# Changing a minibinder against rubrerythrin

The target was rubrerythrin from Eubacteriales, possibly a single domain of it.

Target sequence: MDAYDCLERAWLNAQETVRDYEMYSKRIKEGEVSQVFKKFAEDTGMQASKFRELIIKYKDEPIHPDSAINPNGENLASH

Starting minibinder sequence: MTLKEILRDGLEFLRELEEELKGNYDKEFLASSFRAFVYANAGGYNEEEVEEIIEKIVESEDLEEIEKKIEEVEEQ

The predicted pose of the binder on its target:
């Protein structure tokens, strides 16, 4: 299973978790517990943001394909 | 997907939550839910720019004001 499949599954699961945690935060009467779920929903959104960024990178349609993935290719233009 | 489209999807997310909660929500809940949704979908955008836009939008008092602010965002 490649990195893209793992990232996409994690991103989708994180989105479901955001929805669940936000709903739990509103349904739970204990204020301390409610606040934990609200905070963790936001934390999960931030994790999903990183997954989304990496998903885009691995599905990258390079804007500049001649230089996008070239760790040493910068010198190719001069040679 | 543009950032404005992500913001609009965030508003739709809030409307779904409002409907499920039957209006049992507050400003802090709307802000948290909107923030979490937009973060989850805005990967690849400049983080500071996204956060600045979110904070201006969530300072709203209700969903109508949120919608108005979203529609004022310039498309990119």
């Amino acid at each position: 299973m490649d990195a893209y499949d793992c990232l996409e599954r994690a991103w989708l699961n994180a989105q479901e978790t955001v929805r669940d945690y936000e709903m739990y935060s509103k349904r739970i009467k204990e204020g301390e517990v409610s606040q934990v779920f609200k905070k963790f929903a936001e934390d999960t959104g931030m994790q999903a943001s990183k997954f989304r960024e990496l998903i885009i990178k691995y599905k990258d349609e390079p804007i500049h394909p001649d230089s996008a993935i070239n760790p040493n290719g910068e010198n190719l233009a001069s040679h | 997907m543009t950032l404005k489209e992500i913001l609009r999807d965030g508003l739709e997310f809030l409307r779904e939550l409002e409907e499920e909660l039957k209006g049992n929500y507050d400003k802090e809940f709307l802000a948290s839910s909107f923030r979490a949704f937009v973060y989850a979908n805005a990967g690849g955008y400049n983080e500071e720019e996204v956060e600045e836009i979110i904070e201006k939008i969530v300072e709203s008092e209700d969903l109508e004001e949120i919608e108005k602010k979203i529609e004022e965002v310039e498309e990119q």

All structures and effects on binding described here came from computed models of the complex, and none was measured.

Trial 1. Changing binder Asn41 to Gln and Glu75 to Asp gave a much poorer predicted binder than the starting design. Asn41, in helix 2, had hydrogen-bonded to target Gln15, while Glu75, near the chain's end, had no consistent partner. The variant could not be placed reliably on the target. Both changes were conservative, and the contacts did not explain the loss.

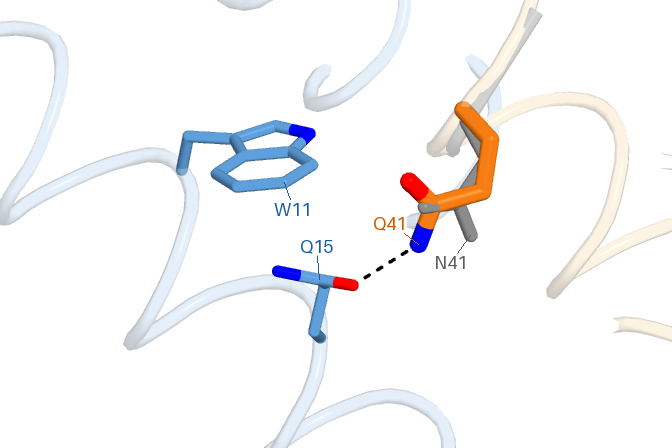
Binder Asn41 to Gln beside target Trp11 and Gln15, with the old side chain gray, the new one orange and target residues blue. The close-ups each come from a single predicted structure, whose polar contacts are dashed; only those that persist from model to model count as bonds in the text.

Trial 2. Glu47 to Phe, in the binder's helix 3, was predicted to be neutral. A salt bridge with target Lys50 gave way to packing against target Met46, perhaps a roughly even trade. The starting design remained the current lead.

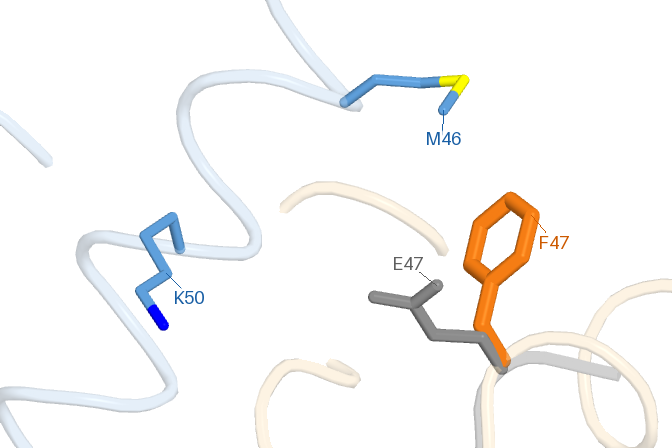
Binder Glu47 to Phe, with target Met46 and Lys50.

Trial 3. Together, binder Glu20 to Phe and Phe29 to Thr were predicted to be strongly deleterious. Glu20, in helix 1, had rested against target Met23 and formed a salt bridge with Arg27, while Phe29, in helix 2, had lain against target Glu22 and Lys26. No convincing complex emerged, which could reflect the lost charge, the lost ring at position 29, or both.

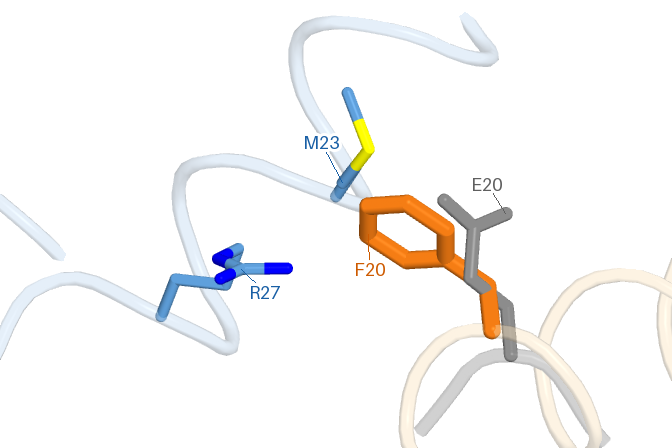
Binder Glu20 to Phe, with target Met23 and Arg27.

Trial 4. Glu20 to Lys on its own made a far poorer predicted binder, with no well-defined binding mode. The change put a positive charge where the binder's acid had paired with target Arg27. Since both replacements at this position removed the carboxylate, a preference for negative charge was a reasonable inference.

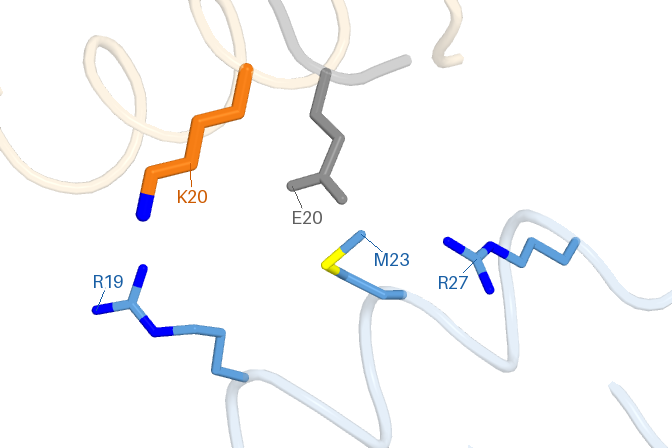
Binder Glu20 to Lys near target Arg19, Met23 and Arg27.

Trial 5. Pairing binder Tyr25 to Asp with Ala40 to Gln was predicted to be highly deleterious. Loop residue Tyr25 had only grazed target Lys26, but Ala40, in helix 2, had made backbone hydrogen bonds with target Trp11 and Gly45. The variant's placement was uncertain. Glutamine may have been too large where the backbones approached so closely, though its effect was not isolated.

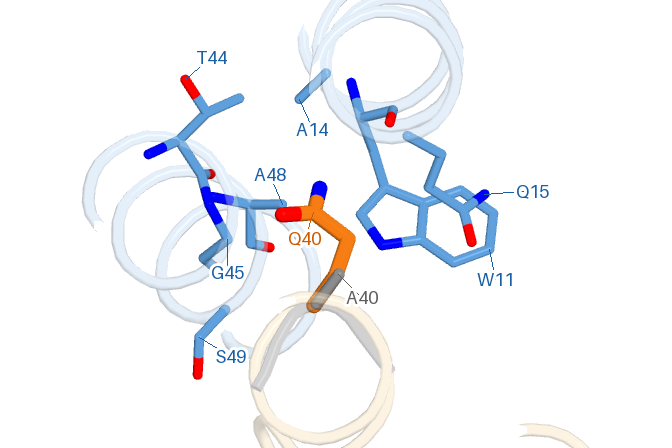
Binder Ala40 to Gln, overlaid on the earlier design's pose, with target residues including Trp11, Gln15 and Gly45.

Trial 6. Arg35 to Lys, in the binder's helix 2, left predicted binding about the same and was not kept. Arginine had formed a salt bridge with target Glu42, which the shorter lysine scarcely reached. That bridge therefore seemed to contribute little.

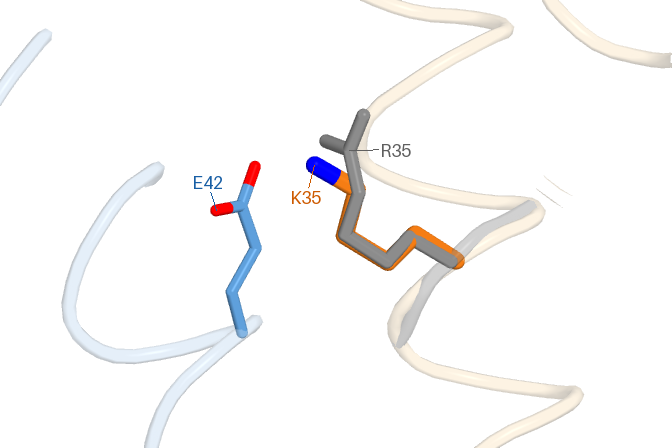
Binder Arg35 to Lys beside target Glu42.

Trial 7. With Ala42 to Gln, in the loop after helix 2, the design became a much poorer predicted binder. Alanine had made only glancing contact with target Ser49, and the variant had no dependable bound arrangement. A polar amide may have been unwelcome here, but so faint a contact explained little.

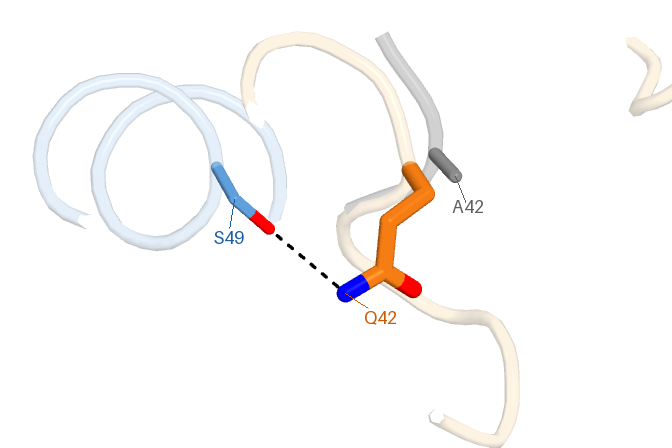
Binder Ala42 to Gln beside target Ser49.

Trial 8. Binder Ser33 to Arg, combined with Gly44 to His, was predicted to be severely deleterious. Ser33, in helix 2, had nestled against target Glu22 and hydrogen-bonded to it, while loop residue Gly44 had just brushed target Glu53. The variant did not dock convincingly. Arginine can pair with glutamate but may have lacked room here, and losing a flexible glycine could also have mattered.

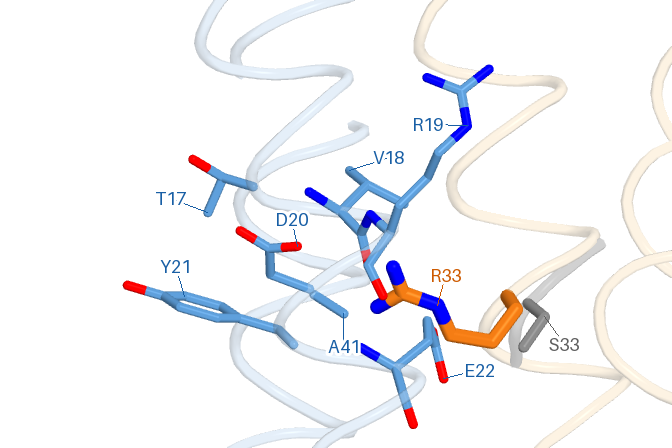
Binder Ser33 to Arg, overlaid on the earlier design's pose, with target residues including Val18, Glu22 and Ala41.

Trial 9. Ser32 to Arg, also in helix 2, produced a far poorer predicted binder. The binder's serine had hydrogen-bonded to target Glu22 and Glu42 while sitting against Lys38. With arginine, no reliable complex was found. Despite a charge suited to the two acids, its long side chain probably could not reproduce that compact arrangement.

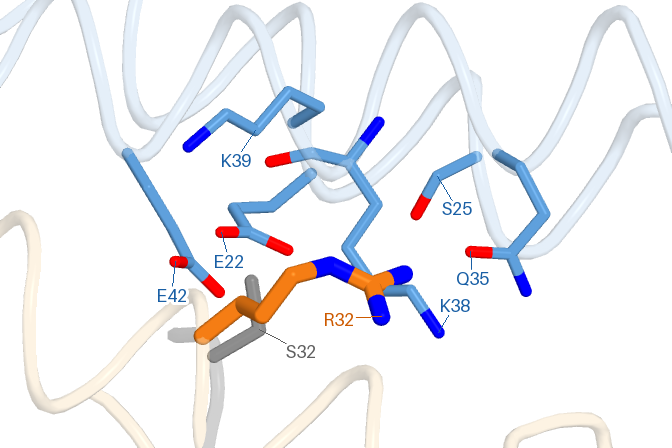
Binder Ser32 to Arg, overlaid on the earlier design's pose, with target residues including Glu22, Lys38 and Glu42.

Trial 10. Binder Ser32 to Ala was predicted to be strongly deleterious as well. Alanine added no bulk and simply removed the hydroxyl that had bonded to target Glu22 and Glu42, yet the binding mode again became uncertain. This suggested that the hydrogen bonds themselves mattered and that small size was not enough.

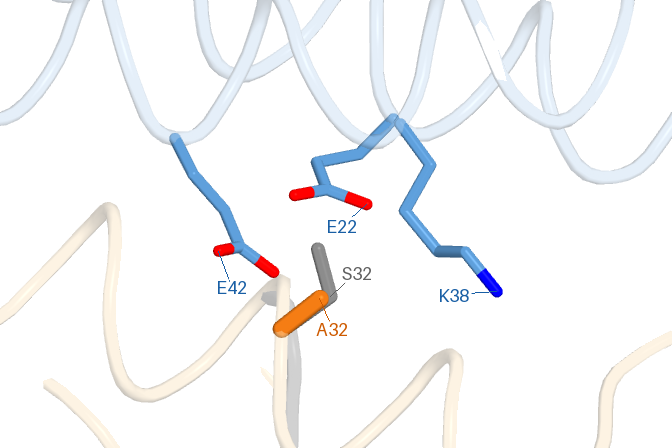
Binder Ser32 to Ala, overlaid on the earlier design's pose, with target Glu22, Lys38 and Glu42.

Trial 11. Changing Ala40 to Ser yielded a much poorer predicted binder that could not be positioned with confidence. In principle, serine could have made the same backbone hydrogen bonds with target Trp11 and Gly45. The cost may have come from burying a hydroxyl in a tight space, or from serine's weaker tendency to form a helix.

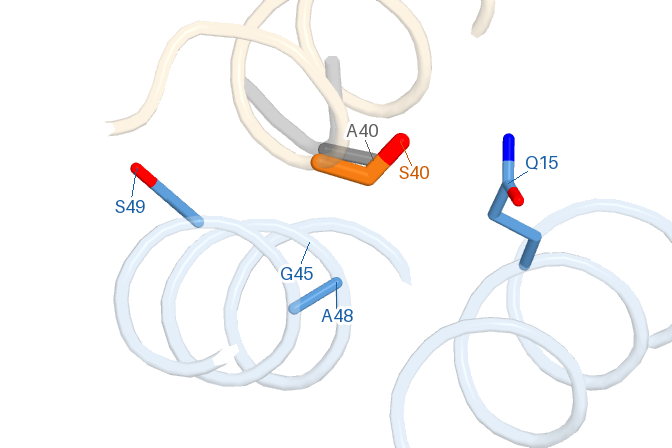
Binder Ala40 to Ser among target Gln15, Gly45, Ala48 and Ser49.

Trial 12. Binder Ser33 to Glu was predicted to be highly deleterious. A hydrogen-bond donor to target Glu22 became a larger acid likely to repel it, and no clear bound structure resulted. Taken with trial 8, this hinted that long side chains of either charge fitted poorly here.

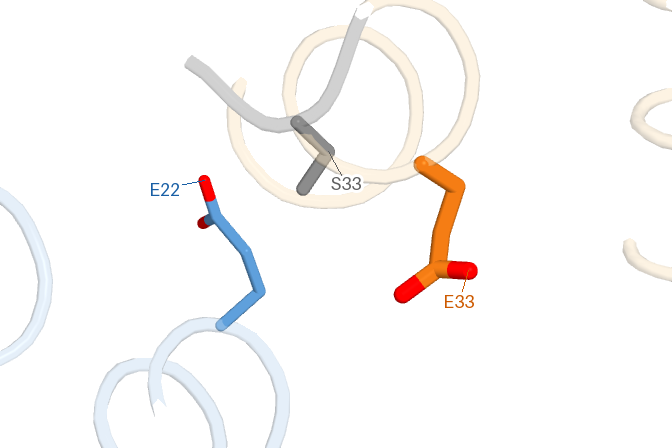
Binder Ser33 to Glu beside target Glu22.

Trial 13. Asn24 to Asp, in the loop between helices 1 and 2, gave a better predicted binder. Asparagine had hardly met target Lys26, whereas aspartate formed a salt bridge with it. The gain plausibly came from adding a complementary charge with almost no change in shape. This variant replaced the starting design as the current lead.

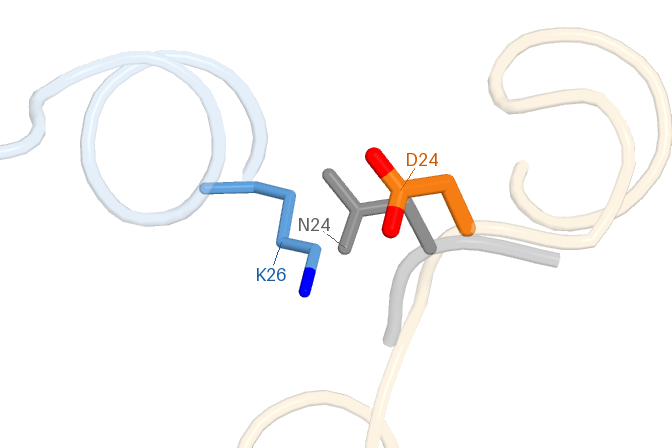
Binder Asn24 to Asp beside target Lys26.

Trial 14. Adding Leu21 to Gly and Gly43 to Ser to the current lead was predicted to be strongly deleterious. Binder Leu21, in helix 1, had packed against target Met23 and Lys26, and loop residue Gly43 had skimmed target Ser49, Arg52, Glu53 and Ile56. The modelled complex became unreliable. Lost packing, a weakened helix or a crowded loop could each have contributed.

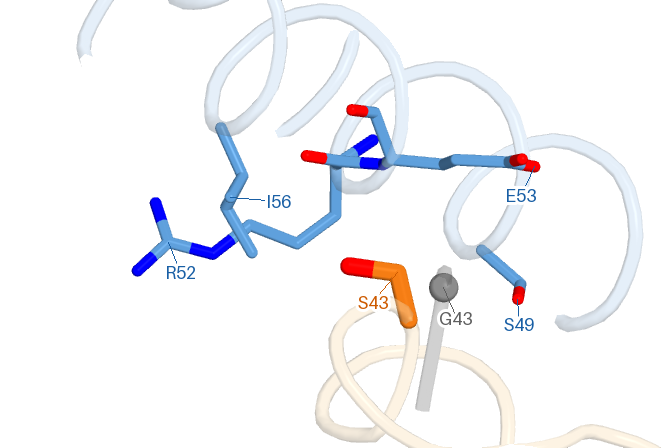
Binder Gly43 to Ser near target Ser49, Arg52, Glu53 and Ile56.

Trial 15. Phe29 to Gln made a far poorer predicted binder than the current lead, without a settled position on the target. The binder's ring had covered parts of target Glu22 and Lys26, whose side chains have nonpolar stems beneath their charged tips. Glutamine, like threonine in trial 3, probably could not replace that broad hydrophobic surface.

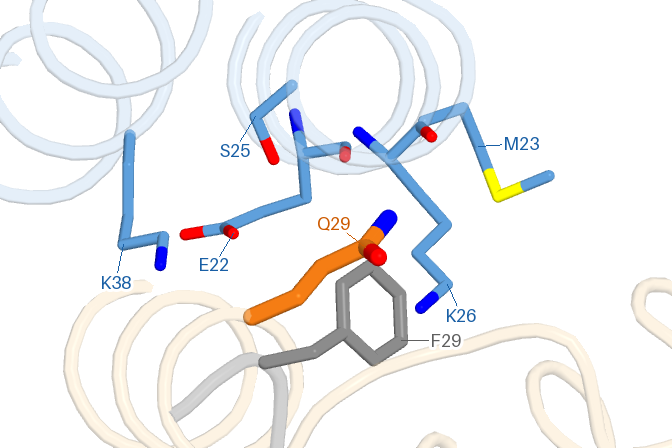
Binder Phe29 to Gln, overlaid on the earlier design's pose, with target residues including Glu22, Met23 and Lys26.

Trial 16. Binder Ala42 to Met was predicted to be beneficial and joined Asp24 in the current lead. Where alanine had barely reached target Ser49, methionine packed against both Met46 and Ser49. Elsewhere, binder Glu28 gained a hydrogen bond to target Gln35, and binder Ala36 and Tyr39 gained packing against target Ala41 and Glu42, respectively. Binder Ser32 lost packing against target Glu42, and binder Tyr39 lost a backbone hydrogen bond with target Ser49. Given the outcome with the similarly sized glutamine, methionine's nonpolar character was the likely advantage.

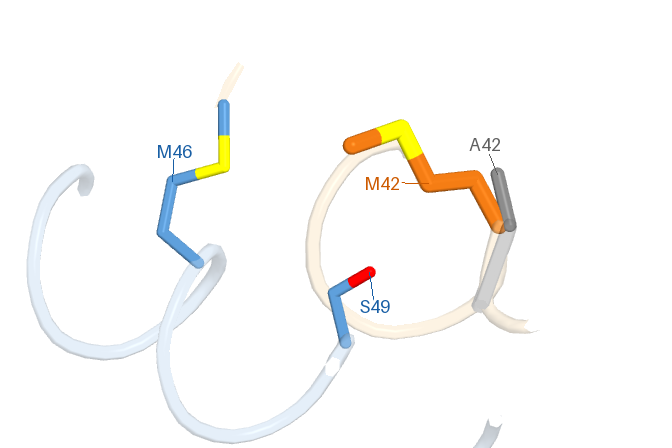
Binder Ala42 to Met, with target Met46 and Ser49.

Trial 17. Tyr25 to Val together with Asn41 to Gln gave a better predicted binder, and both changes were kept. Binder Val25 grazed target Lys26 as tyrosine had, and binder Gln41 preserved the hydrogen bond to target Gln15. Binder Arg35 lost its salt bridge with target Glu42. These contacts did not explain the gain, and neither change could be credited alone. Gln41 had also appeared in trial 1, so the opposite outcomes presumably depended on the changes around it.

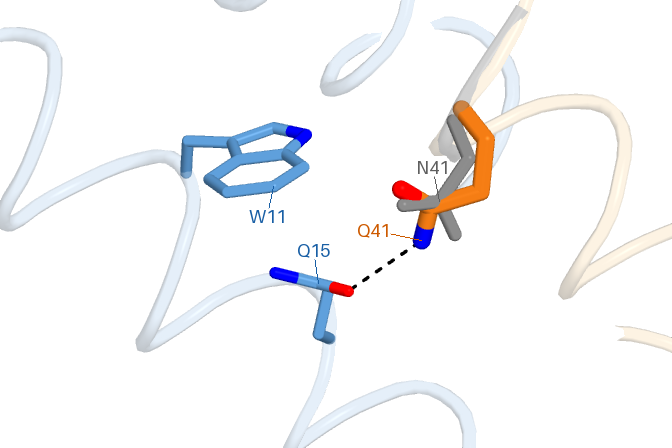
Binder Asn41 to Gln, with target Trp11 and Gln15.

The best design overall came from trial 17 and was a far better predicted binder than the start, with a confidently modelled interface. It carried Asn24 to Asp, Tyr25 to Val, Asn41 to Gln and Ala42 to Met.

Final sequence: MTLKEILRDGLEFLRELEEELKGDVDKEFLASSFRAFVYAQMGGYNEEEVEEIIEKIVESEDLEEIEKKIEEVEEQ

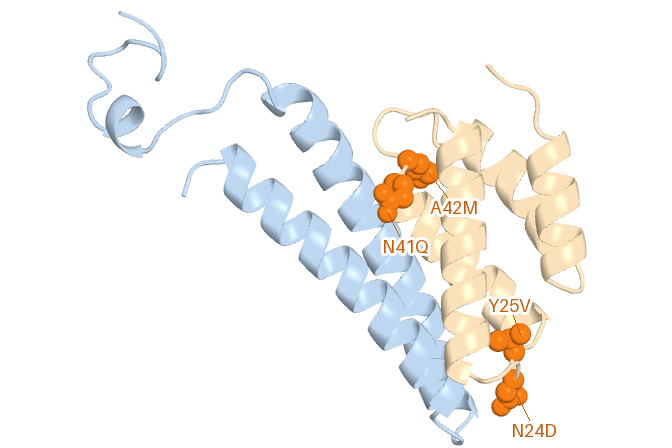
The whole final complex, with the target pale blue, the binder pale orange and side chains that differ from the start shown as orange spheres.

Against this target, the predictions favored a closely fitting helix 2 with small residues at its tightest points. Binder Ser32 and Ser33 supplied hydroxyls to target Glu22, with Ser32 also reaching Glu42, and binder Ala40 sat against the target backbone at Gly45. Around them, the favored design placed nonpolar or aromatic side chains: Phe29 on target Glu22 and Lys26, Tyr39 and Met42 on target Met46, and Phe13, Leu17 and Leu21 along target Arg19 and Met23. Of these, only positions 29 and 42 were tested individually.

The predictions also favored acids at binder positions 20 and 24, facing the target's basic patch. In the final model, Glu20 paired with target Arg19 rather than Arg27, and Asp24 joined binder Asp26 at target Lys26. An amide at binder position 41 served target Gln15, while positions 35 and 47 each gave up a salt bridge at little predicted cost. In the binder, the predictions argued against a positive charge at 20, a polar replacement for the ring at 29, loss of the hydroxyl at 32, long charged side chains at 32 or 33, even a small polar addition at 40, and glutamine at 42.